The target is a DUF5619 domain-containing protein from Archaeoglobi.

Target sequence (residues named without a prefix): MEELIIEKEVEFEEAERIARKMANEKGSAIFLAYHDPKTGLKYPNVDCCGERTWELYAKTRGGNFRVKIGVIEFIFRID

Starting antibody Fv (heavy chain H: and light chain L:, each numbered sequentially): VH: EVQLQQSGAELVRPGALVKLSCKASGFTSTEDVVHWVKQRPEQGLELIGWISPQLGLTIYDPKFQDKASITADTSSNTAYLQLSSLTSEDTAVYYCARIDGDFPLYWGQGTTLTVSS VL: DIKMTQSPSSMSASLGESVTITCKASRDIHNQLSWYQQKPWKSPKTLIYYTSRLADGVPSRFSGSGSGQDYSLTISSLESDDTATYYCLQYFDPYYTFGSGTKLELK

In silico complex, binder last:
């Protein structure tokens, strides 16, 4: 999976805005998943299948582009 | 063209076990996620769960976690839905549905299960 | 799980009219919403995915819109063949949830 890392400590809302901007510059982007390890916030948040289920779900949906803003991770599908 | 062929109708007694099948053909994607959906006239459409054999991931809706078992045989492009401890509440049409590339679901023709005492 | 509130539950309309069906999600589903048409004794058929993308072979008189929690299906230039039940589905969450359906009858 292609990855873009931005070394910047920002709040989740700002991280999301930056990640969406970067993904949309690559092409038509579909937002699939996020994970903030500092707060434990993640989506999707599934009760089964381990800590990385948010990442596995994104892969089942064709996730092909990861943006990491500081420690906050976002997965998109770029068409 | 893509096609999902489901096994034939089932008439079974309460407490029995049934295994329904869904065979895929014509799909070009290596992602072969298969969804199982239950439909009763007054309950609408409900996801039972789905399987990604490629990623080793199976997801069940909590309502079906103790009722359903979803498996797949990748060599035959066939997914299975096993339902246990059948009751009248399990009488429904069961659909399989599969993604091909982007997220439009392609649906099988459905299998009618009737649980009758 | 994410609840989908679909309305109306049923409607009647005349040939050539335009109708709109709505779905409201209990949280942001990030445009990951699809619409299905189901005729009696048939499996569902995909109309629209990712809010507004037409599935292959679907006439352009079907259109979808929305964002966040609020989504709509519009059917313009209604034809008698459009008599069916329509469902929305959110697939952002792995526990996919459907709307309760809208029965559309043409006069």
């Amino acid at each position: 999976m292609e990855e873009l890392i931005i070394e910047k400590e920002v709040e989740f809302e700002e991280a999301e805005r930056i990640a969406r901007k970067m993904a949309n510059e690559k092409g038509s982007a579909i937002f699939l998943a996020y994970h903030d390890p500092k707060t434990g916030l993640k989506y999707p948040n599934v009760d089964c299948c381990g800590e990385r289920t948010w990442e596995l779900y994104a892969k089942t949906r064709g996730g092909n582009f990861r943006v990491k803003i500081g420690v906050i991770e976002f997965i998109f599908r770029i068409d | 063209e893509v096609q999902l062929q489901q096994s034939g109708a089932e008439l079974v007694r309460p407490g029995a076990l049934v295994k329904l099948s869904c065979k895929a053909s014509g799909f070009t994607s290596t992602e072969d996620v298969v969804h199982w959906v239950k439909q009763r006239p007054e309950q609408g459409l409900e996801l039972i769960g789905w399987i990604s054999p490629q990623l080793g991931l199976t997801i069940y809706d909590p309502k079906f976690q103790d009722k359903a078992s979803i498996t797949a045989d990748t060599s035959s492009n066939t997914a299975y839905l096993q339902l246990s401890s059948l009751t009248s509440e399990d009488t429904a049409v069961y659909y399989c549905a599969r993604i091909d590339g982007d997220f439009p679901l392609y649906w099988g023709q459905g299998t009618t299960l009737t649980v009758s005492s | 799980d994410i609840k989908m509130t679909q309305s109306p539950s049923s409607m009647s309309a005349s040939l050539g009219e335009s109708v709109t069906i709505t779905c409201k999600a209990s949280r942001d589903i990030h445009n990951q919403l699809s619409w299905y048409q189901q005729k009696p004794w048939k499996s569902p058929k995909t109309l629209i995915y990712y809010t507004s993308r037409l599935a292959d072979g679907v006439p352009s008189r079907f259109s979808g819109s929305g964002s966040g929690q609020d989504y709509s299906l519009t059917i313009s230039s209604l034809e008698s063949d459009d008599t069916a039940t329509y469902y929305c589905l959110q697939y952002f969450d792995p526990y996919y949830t459907f709307g309760s359906g809208t029965k559309l009858e043409l006069k």

All structures here are computer models, and the binding outcomes are predicted from them rather than measured.

The first variant changes H:Glu31 to Gln, H:Leu57 to Tyr and L:Arg53 to Val. In the starting design, our baseline, H:Glu31 grazes Thr60, H:Leu57 packs against Cys49 and Leu56, and L:Arg53 forms a hydrogen bond with Ser28 and a salt bridge with Asp79. The variant comes out far behind in the prediction, with no reliable binding pose. Valine cannot replace the arginine's polar bonds, but any of the three mutations could be responsible.

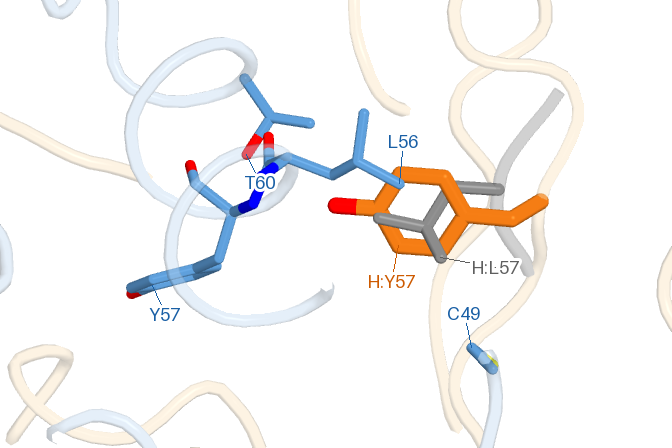
H:Leu57 to Tyr beside Cys49, Leu56, Tyr57 and Thr60, with the old side chain in gray, the new one in orange and target residues in blue. Dashes in these pictures mark polar contacts in a single prediction; some don't hold up in repeat predictions, and the text doesn't count them.

Next come H:Leu55 to Trp, L:Gln32 to Leu and L:Tyr95 to Lys. H:Leu55 rests on helix residues Lys59 and Thr60, L:Gln32 hydrogen-bonds to Arg61 and the Phe31 backbone, and L:Tyr95 lies against Val46. Predicted affinity decreases sharply, and the model cannot place the antibody with confidence. Removing the glutamine's amide may strand its polar partners, and lysine brings charge next to a nonpolar valine, though these effects are not separated.

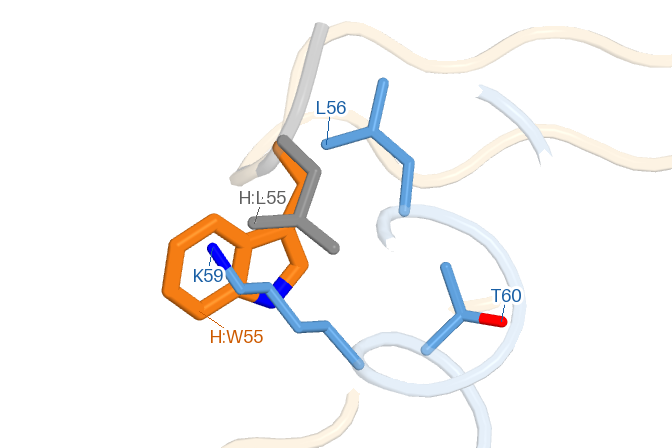
H:Leu55 to Trp near Leu56, Lys59 and Thr60.

A single mutation, L:Pro94 to Leu, alters a CDR-L3 residue that nestles against Pro44, Val46 and Tyr57. It is predicted to be very harmful, leaving no trustworthy pose. Leucine is also hydrophobic, so that property is evidently not enough. Proline's compact ring restricts the backbone, and it probably shapes the loop as well as filling this spot.

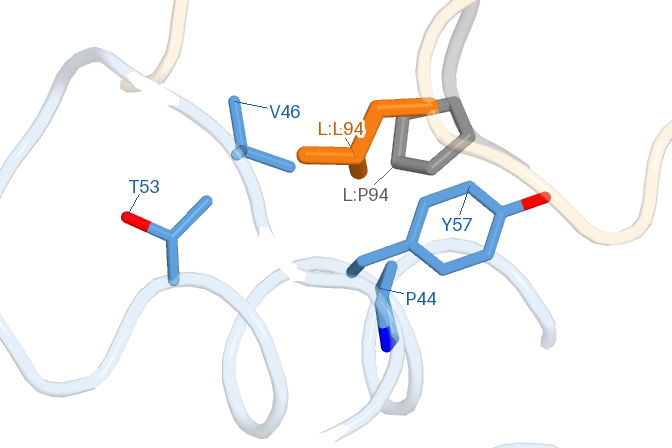
L:Pro94 to Leu among Pro44, Val46, Thr53 and Tyr57.

The following variant combines L:Arg27 to Tyr, L:Asp93 to Glu and L:Pro94 to Ala. L:Arg27 and L:Asp93 both lie against Tyr43, the aspartate also hydrogen-bonding to it, and L:Pro94 has the contacts just described. The prediction puts this far behind the baseline, without a settled pose. If the proline's rigidity matters, a small replacement would fail too, although the other mutations may contribute.

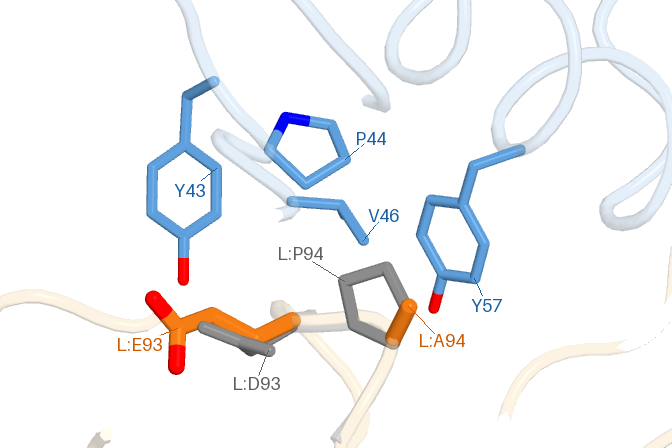
L:Pro94 to Ala and L:Asp93 to Glu, with Tyr43, Pro44, Val46 and Tyr57.

L:Tyr95 to Ser, made alone, shrinks the CDR-L3 side chain that packs on Val46. Predicted affinity decreases steeply, and the binding arrangement becomes uncertain. So modest a contact hardly explains the loss. The aromatic ring may also support the antibody's own loops, a job that neither serine nor the earlier lysine would do well.

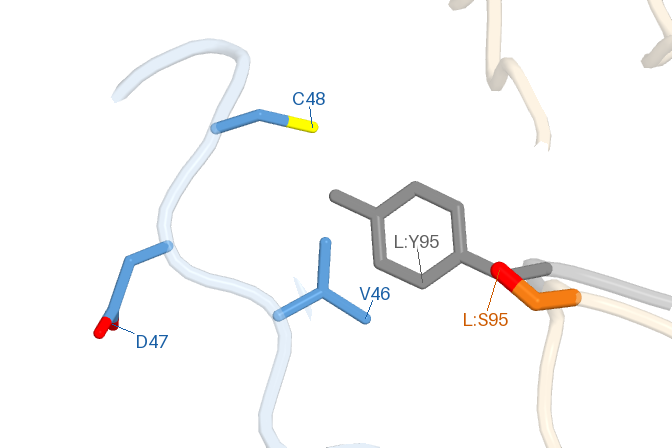
L:Tyr95 to Ser near Val46, Asp47 and Cys48.

In CDR-H3, H:Gly101 to Ile and H:Asp102 to Leu are now paired with the light-chain mutation L:Pro94 to Ala. The glycine brushes Arg77, the aspartate forms a salt bridge with it, and the proline sits on Pro44, Val46 and Tyr57. The set is predicted to be strongly harmful and yields no dependable pose. Hydrophobic groups are poor partners for an arginine's charge, but losing the proline could be sufficient by itself.

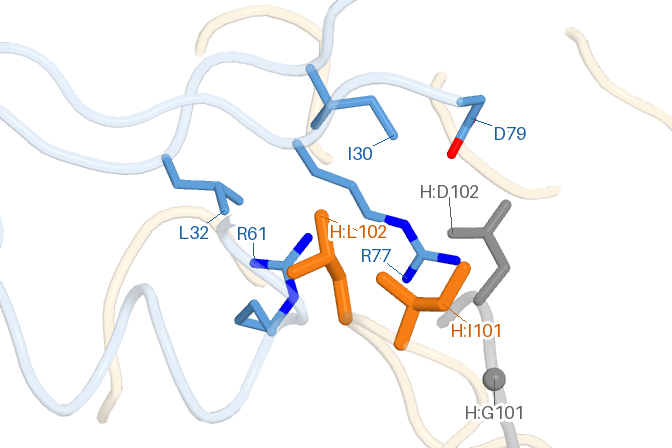
H:Asp102 to Leu and H:Gly101 to Ile, with Ile30, Leu32, Arg61, Arg77 and Asp79.

H:Leu57 to Phe places an aromatic ring in CDR-H2, where leucine touches Cys49 and Leu56. Predicted affinity is essentially unchanged, so the baseline stays. Phenylalanine keeps those contacts and also reaches Thr53, Tyr57 and Thr60. Touching more of the target does not guarantee a gain, perhaps because a rigid ring fits this surface imperfectly.

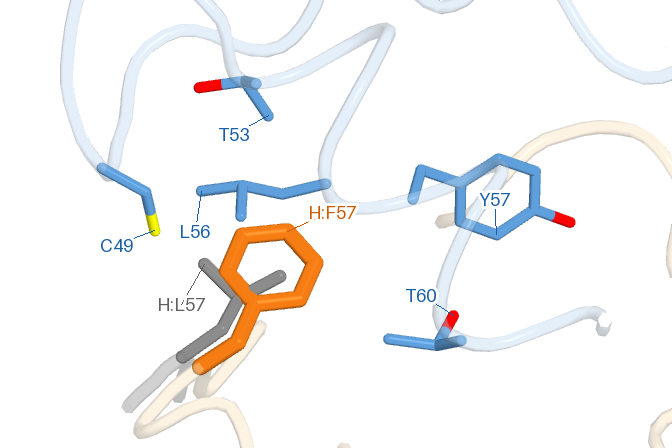
H:Leu57 to Phe beside Cys49, Thr53, Leu56, Tyr57 and Thr60.

Two light-chain mutations follow, L:His30 to Arg and L:Tyr50 to Phe. The histidine hydrogen-bonds to Arg20 and leans on Phe31, while the tyrosine packs against Ile30. This pair comes out far behind in the prediction, and no convincing complex forms. An arginine facing Arg20 could be repelled by the like charge, though the missing tyrosine hydroxyl may matter too.

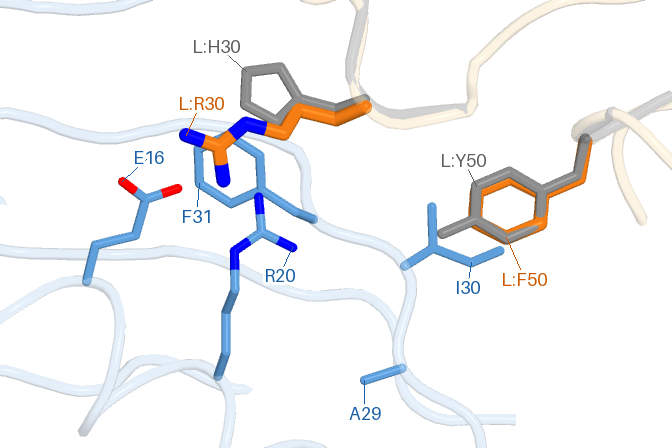
L:His30 to Arg and L:Tyr50 to Phe, with Glu16, Arg20, Ala29, Ile30 and Phe31.

Another variant carries H:Val33 to Ile, L:Tyr91 to Lys and L:Phe92 to Asp. H:Val33 touches Thr60. L:Tyr91 packs on Arg61 and hydrogen-bonds through its backbone to Tyr57 and Arg61, while L:Phe92 lies against Phe31 and Tyr43 and makes a backbone hydrogen bond to Tyr57. Predicted affinity decreases greatly, with the pose left unresolved. Swapping two rings for charges probably strips away central packing and puts lysine uncomfortably near Arg61.

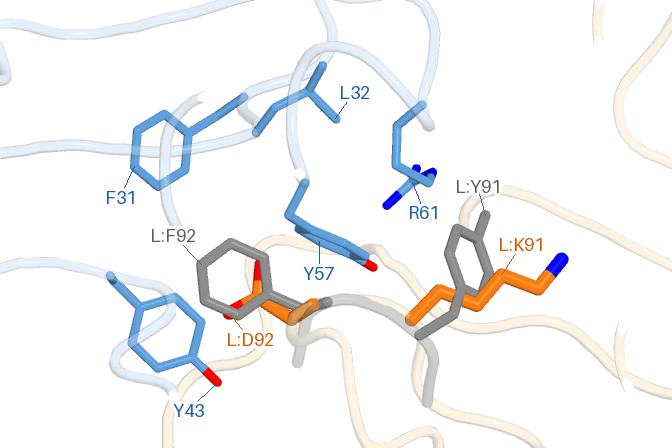
L:Phe92 to Asp and L:Tyr91 to Lys, with Phe31, Leu32, Tyr43, Tyr57 and Arg61.

Back in CDR-H2, H:Leu55 to Phe is made together with H:Thr58 to Ile. The leucine covers Lys59 and Thr60, and the threonine only skims Cys48 and Cys49. The pair is predicted to be helpful and becomes the baseline. Both new residues keep the same partners, while H:Ser52 gains contact with Thr60 and H:Trp50 loses it. The broad ring may cover the nonpolar parts of Lys59 and Thr60 better, but the credit cannot be divided between the mutations.

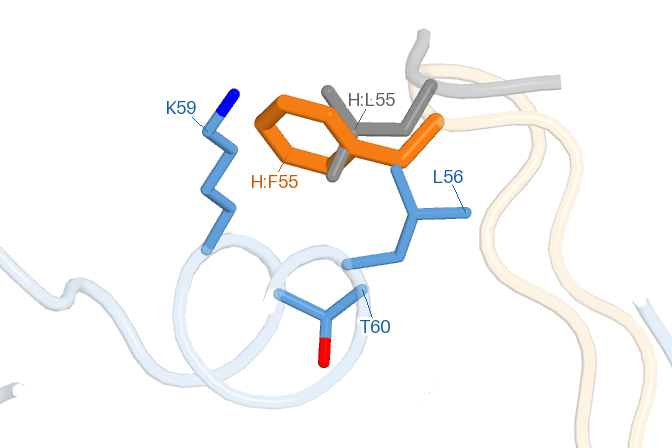
H:Leu55 to Phe near Leu56, Lys59 and Thr60.

On this new baseline, H:Leu57 to Met revisits the side chain lying on Cys49 and Leu56. Predicted affinity increases, and the mutation is carried forward. Methionine retains both contacts and extends to Tyr57 and Thr60, and H:Trp50 meets Thr60 again. Phenylalanine reached those residues on the earlier baseline without benefit, which suggests that a slim, flexible chain follows this surface more comfortably than a ring.

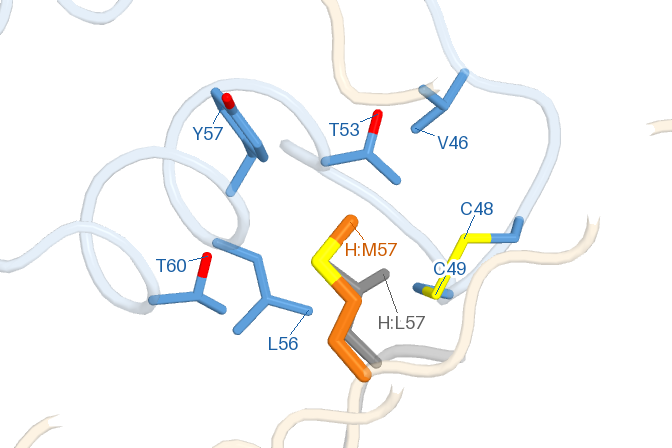
H:Leu57 to Met among Val46, Cys48, Cys49, Thr53, Leu56, Tyr57 and Thr60.

The next variant reverts H:Phe55 to Leu and changes L:Phe92 to Tyr. The former rests on Lys59 and Thr60; the latter packs on Phe31 and Tyr43, with its backbone bonded to Tyr57. The variant comes out behind in the prediction. Both positions keep their partners, so the contacts offer no explanation. Leucine may cover the helix less well, or the added hydroxyl may be awkward among the target's rings.

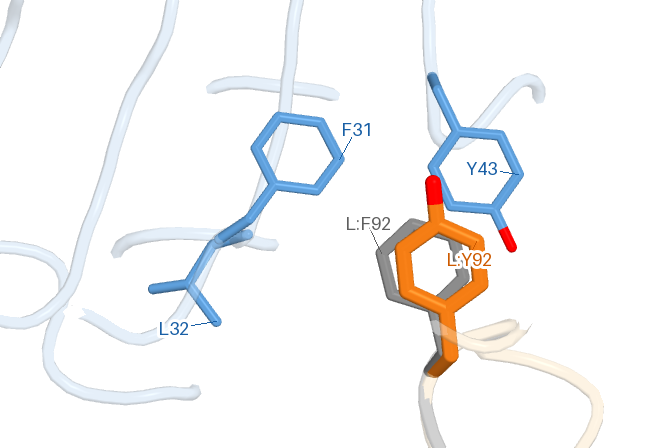
L:Phe92 to Tyr beside Phe31, Leu32 and Tyr43.

Three heavy-chain mutations come together in H:Glu31 to Tyr, H:Ile58 to Val and H:Ile99 to Asp. In the baseline, H:Ile58 lightly touches Cys48 and Cys49, and the other two have no consistent contact with the target. The combination is predicted to be harmful. H:Tyr31 reaches Gly62, H:Val58 grazes only Cys48, and H:Asp99 finds no partner. The H:Gly101 backbone gains a hydrogen bond to Arg77, but H:Asp102 stops packing on Arg77 and H:Trp50 on Thr60. An unpaired charge at the base of CDR-H3 may disturb the loop, though it is not tested alone.

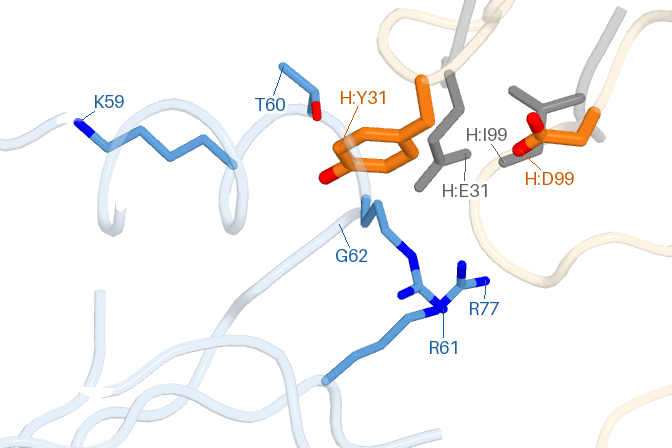
H:Glu31 to Tyr and H:Ile99 to Asp, with Lys59, Thr60, Arg61, Gly62 and Arg77.

H:Phe55 to Pro and L:Pro94 to Thr replace the ring over Lys59 and Thr60 and the proline against Pro44, Val46 and Tyr57. Predicted affinity decreases drastically, and the model finds no credible placement. Either could be damaging, since the pair likely stiffens CDR-H2 while loosening CDR-L3.

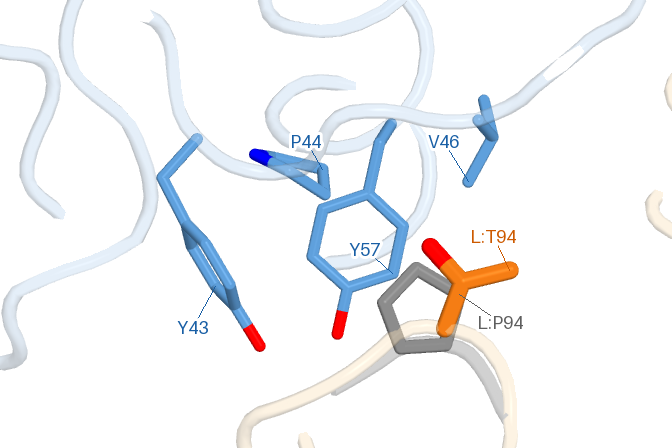
L:Pro94 to Thr among Tyr43, Pro44, Val46 and Tyr57.

H:Ile99 to His, on its own, changes a residue with no lasting hold on the target. It is predicted to be harmless but no better, and is not adopted. Histidine just reaches Thr60 and Arg61, and the H:Gly101 backbone hydrogen-bonds to Arg77. These peripheral contacts apparently add little.

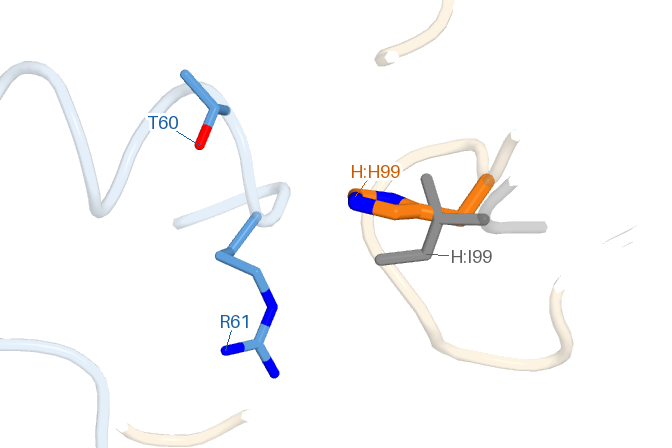
H:Ile99 to His near Thr60 and Arg61.

L:Arg27 to Trp and L:Pro94 to Tyr introduce large aromatic groups. The arginine now only brushes Tyr43, while the proline still sits against Pro44, Val46 and Tyr57. The variant comes out far behind in the prediction and lacks a reliable pose. Tryptophan's share is unknown, but the result fits the idea that this loop depends on proline, whatever the size of its replacement.

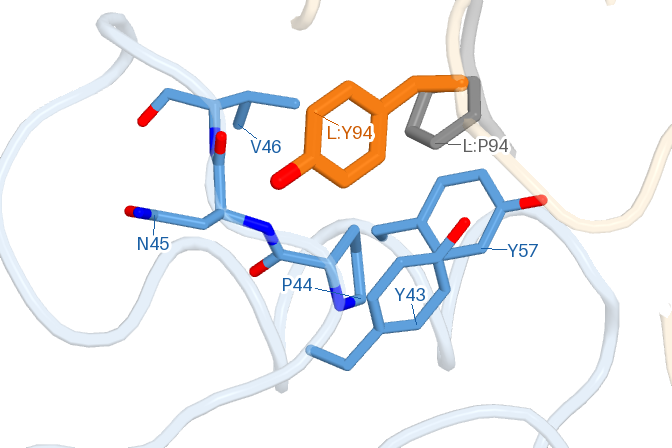
L:Pro94 to Tyr among Tyr43, Pro44, Asn45, Val46 and Tyr57.

H:Ile99 to His returns, this time with L:His30 to Tyr and L:Asp93 to Gly. H:Ile99 has no regular partner, L:His30 hydrogen-bonds to Arg20 and packs on Phe31, and L:Asp93 lies against Tyr43, bonding to it through both side chain and backbone. Predicted affinity increases, and all three mutations are kept. L:Tyr30 hydrogen-bonds to Glu16 and packs against Glu16, Arg20 and Phe31. L:Gly93 retains only the backbone bond, and H:His99 makes no stable contact.

Elsewhere, H:Phe55 gains Leu56 and L:Arg27 hydrogen-bonds to Tyr34, while L:Tyr91 loses its bond to Tyr57 and L:Phe92 its packing on Phe31. Since H:His99 was neutral alone, the gain probably comes from the light chain. Tyrosine's longer reach is an attractive explanation, but glycine may also let CDR-L3 settle differently.

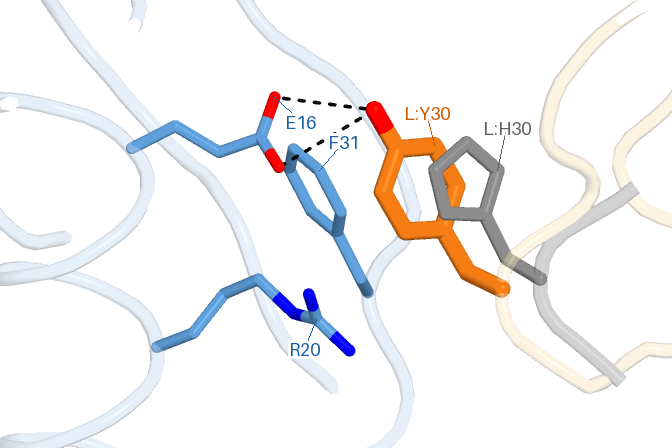
L:His30 to Tyr beside Glu16, Arg20 and Phe31.

This variant is the best overall, far ahead of the starting design in the prediction and with a confidently modeled interface. It carries H:Phe55, H:Met57, H:Ile58, H:His99, L:Tyr30 and L:Gly93.

Final sequence: VH: EVQLQQSGAELVRPGALVKLSCKASGFTSTEDVVHWVKQRPEQGLELIGWISPQFGMIIYDPKFQDKASITADTSSNTAYLQLSSLTSEDTAVYYCARHDGDFPLYWGQGTTLTVSS VL: DIKMTQSPSSMSASLGESVTITCKASRDIYNQLSWYQQKPWKSPKTLIYYTSRLADGVPSRFSGSGSGQDYSLTISSLESDDTATYYCLQYFGPYYTFGSGTKLELK

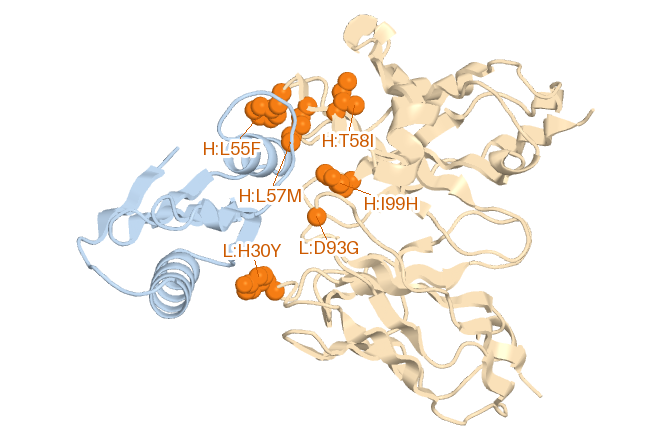
The whole final complex, with the target in pale blue, the antibody in pale orange and side chains that differ from the start as orange spheres.

Against this target, the predictions favor nonpolar cover for the helical stretch from Leu56 to Thr60: a phenylalanine ring at H:55 and a flexible methionine at H:57, which also reaches Cys49, alongside H:Trp50. In CDR-L3 they favor L:Pro94 against Pro44, Val46 and Tyr57, and aromatic residues at L:91, L:92 and L:95. At L:93, a backbone bond to Tyr43 appears to be enough. Glu16, Arg20 and Phe31 seem to suit an uncharged ring that can hydrogen-bond, such as L:Tyr30.

The best model also keeps polar partners around this core, with L:Gln32 bonded to Arg61 and the Phe31 backbone, L:Tyr50 to the Ala29 backbone, L:Arg53 to Ser28, and the acidic H:Glu31 and H:Asp102 at Arg77. The clearest things to avoid are replacing L:Pro94 and shrinking L:Tyr95. With less certainty, because the mutations came in groups, the predictions also disfavor positive charge facing Arg20 or Arg61, charged residues in place of the CDR-L3 rings, and hydrophobic replacements for those polar partners.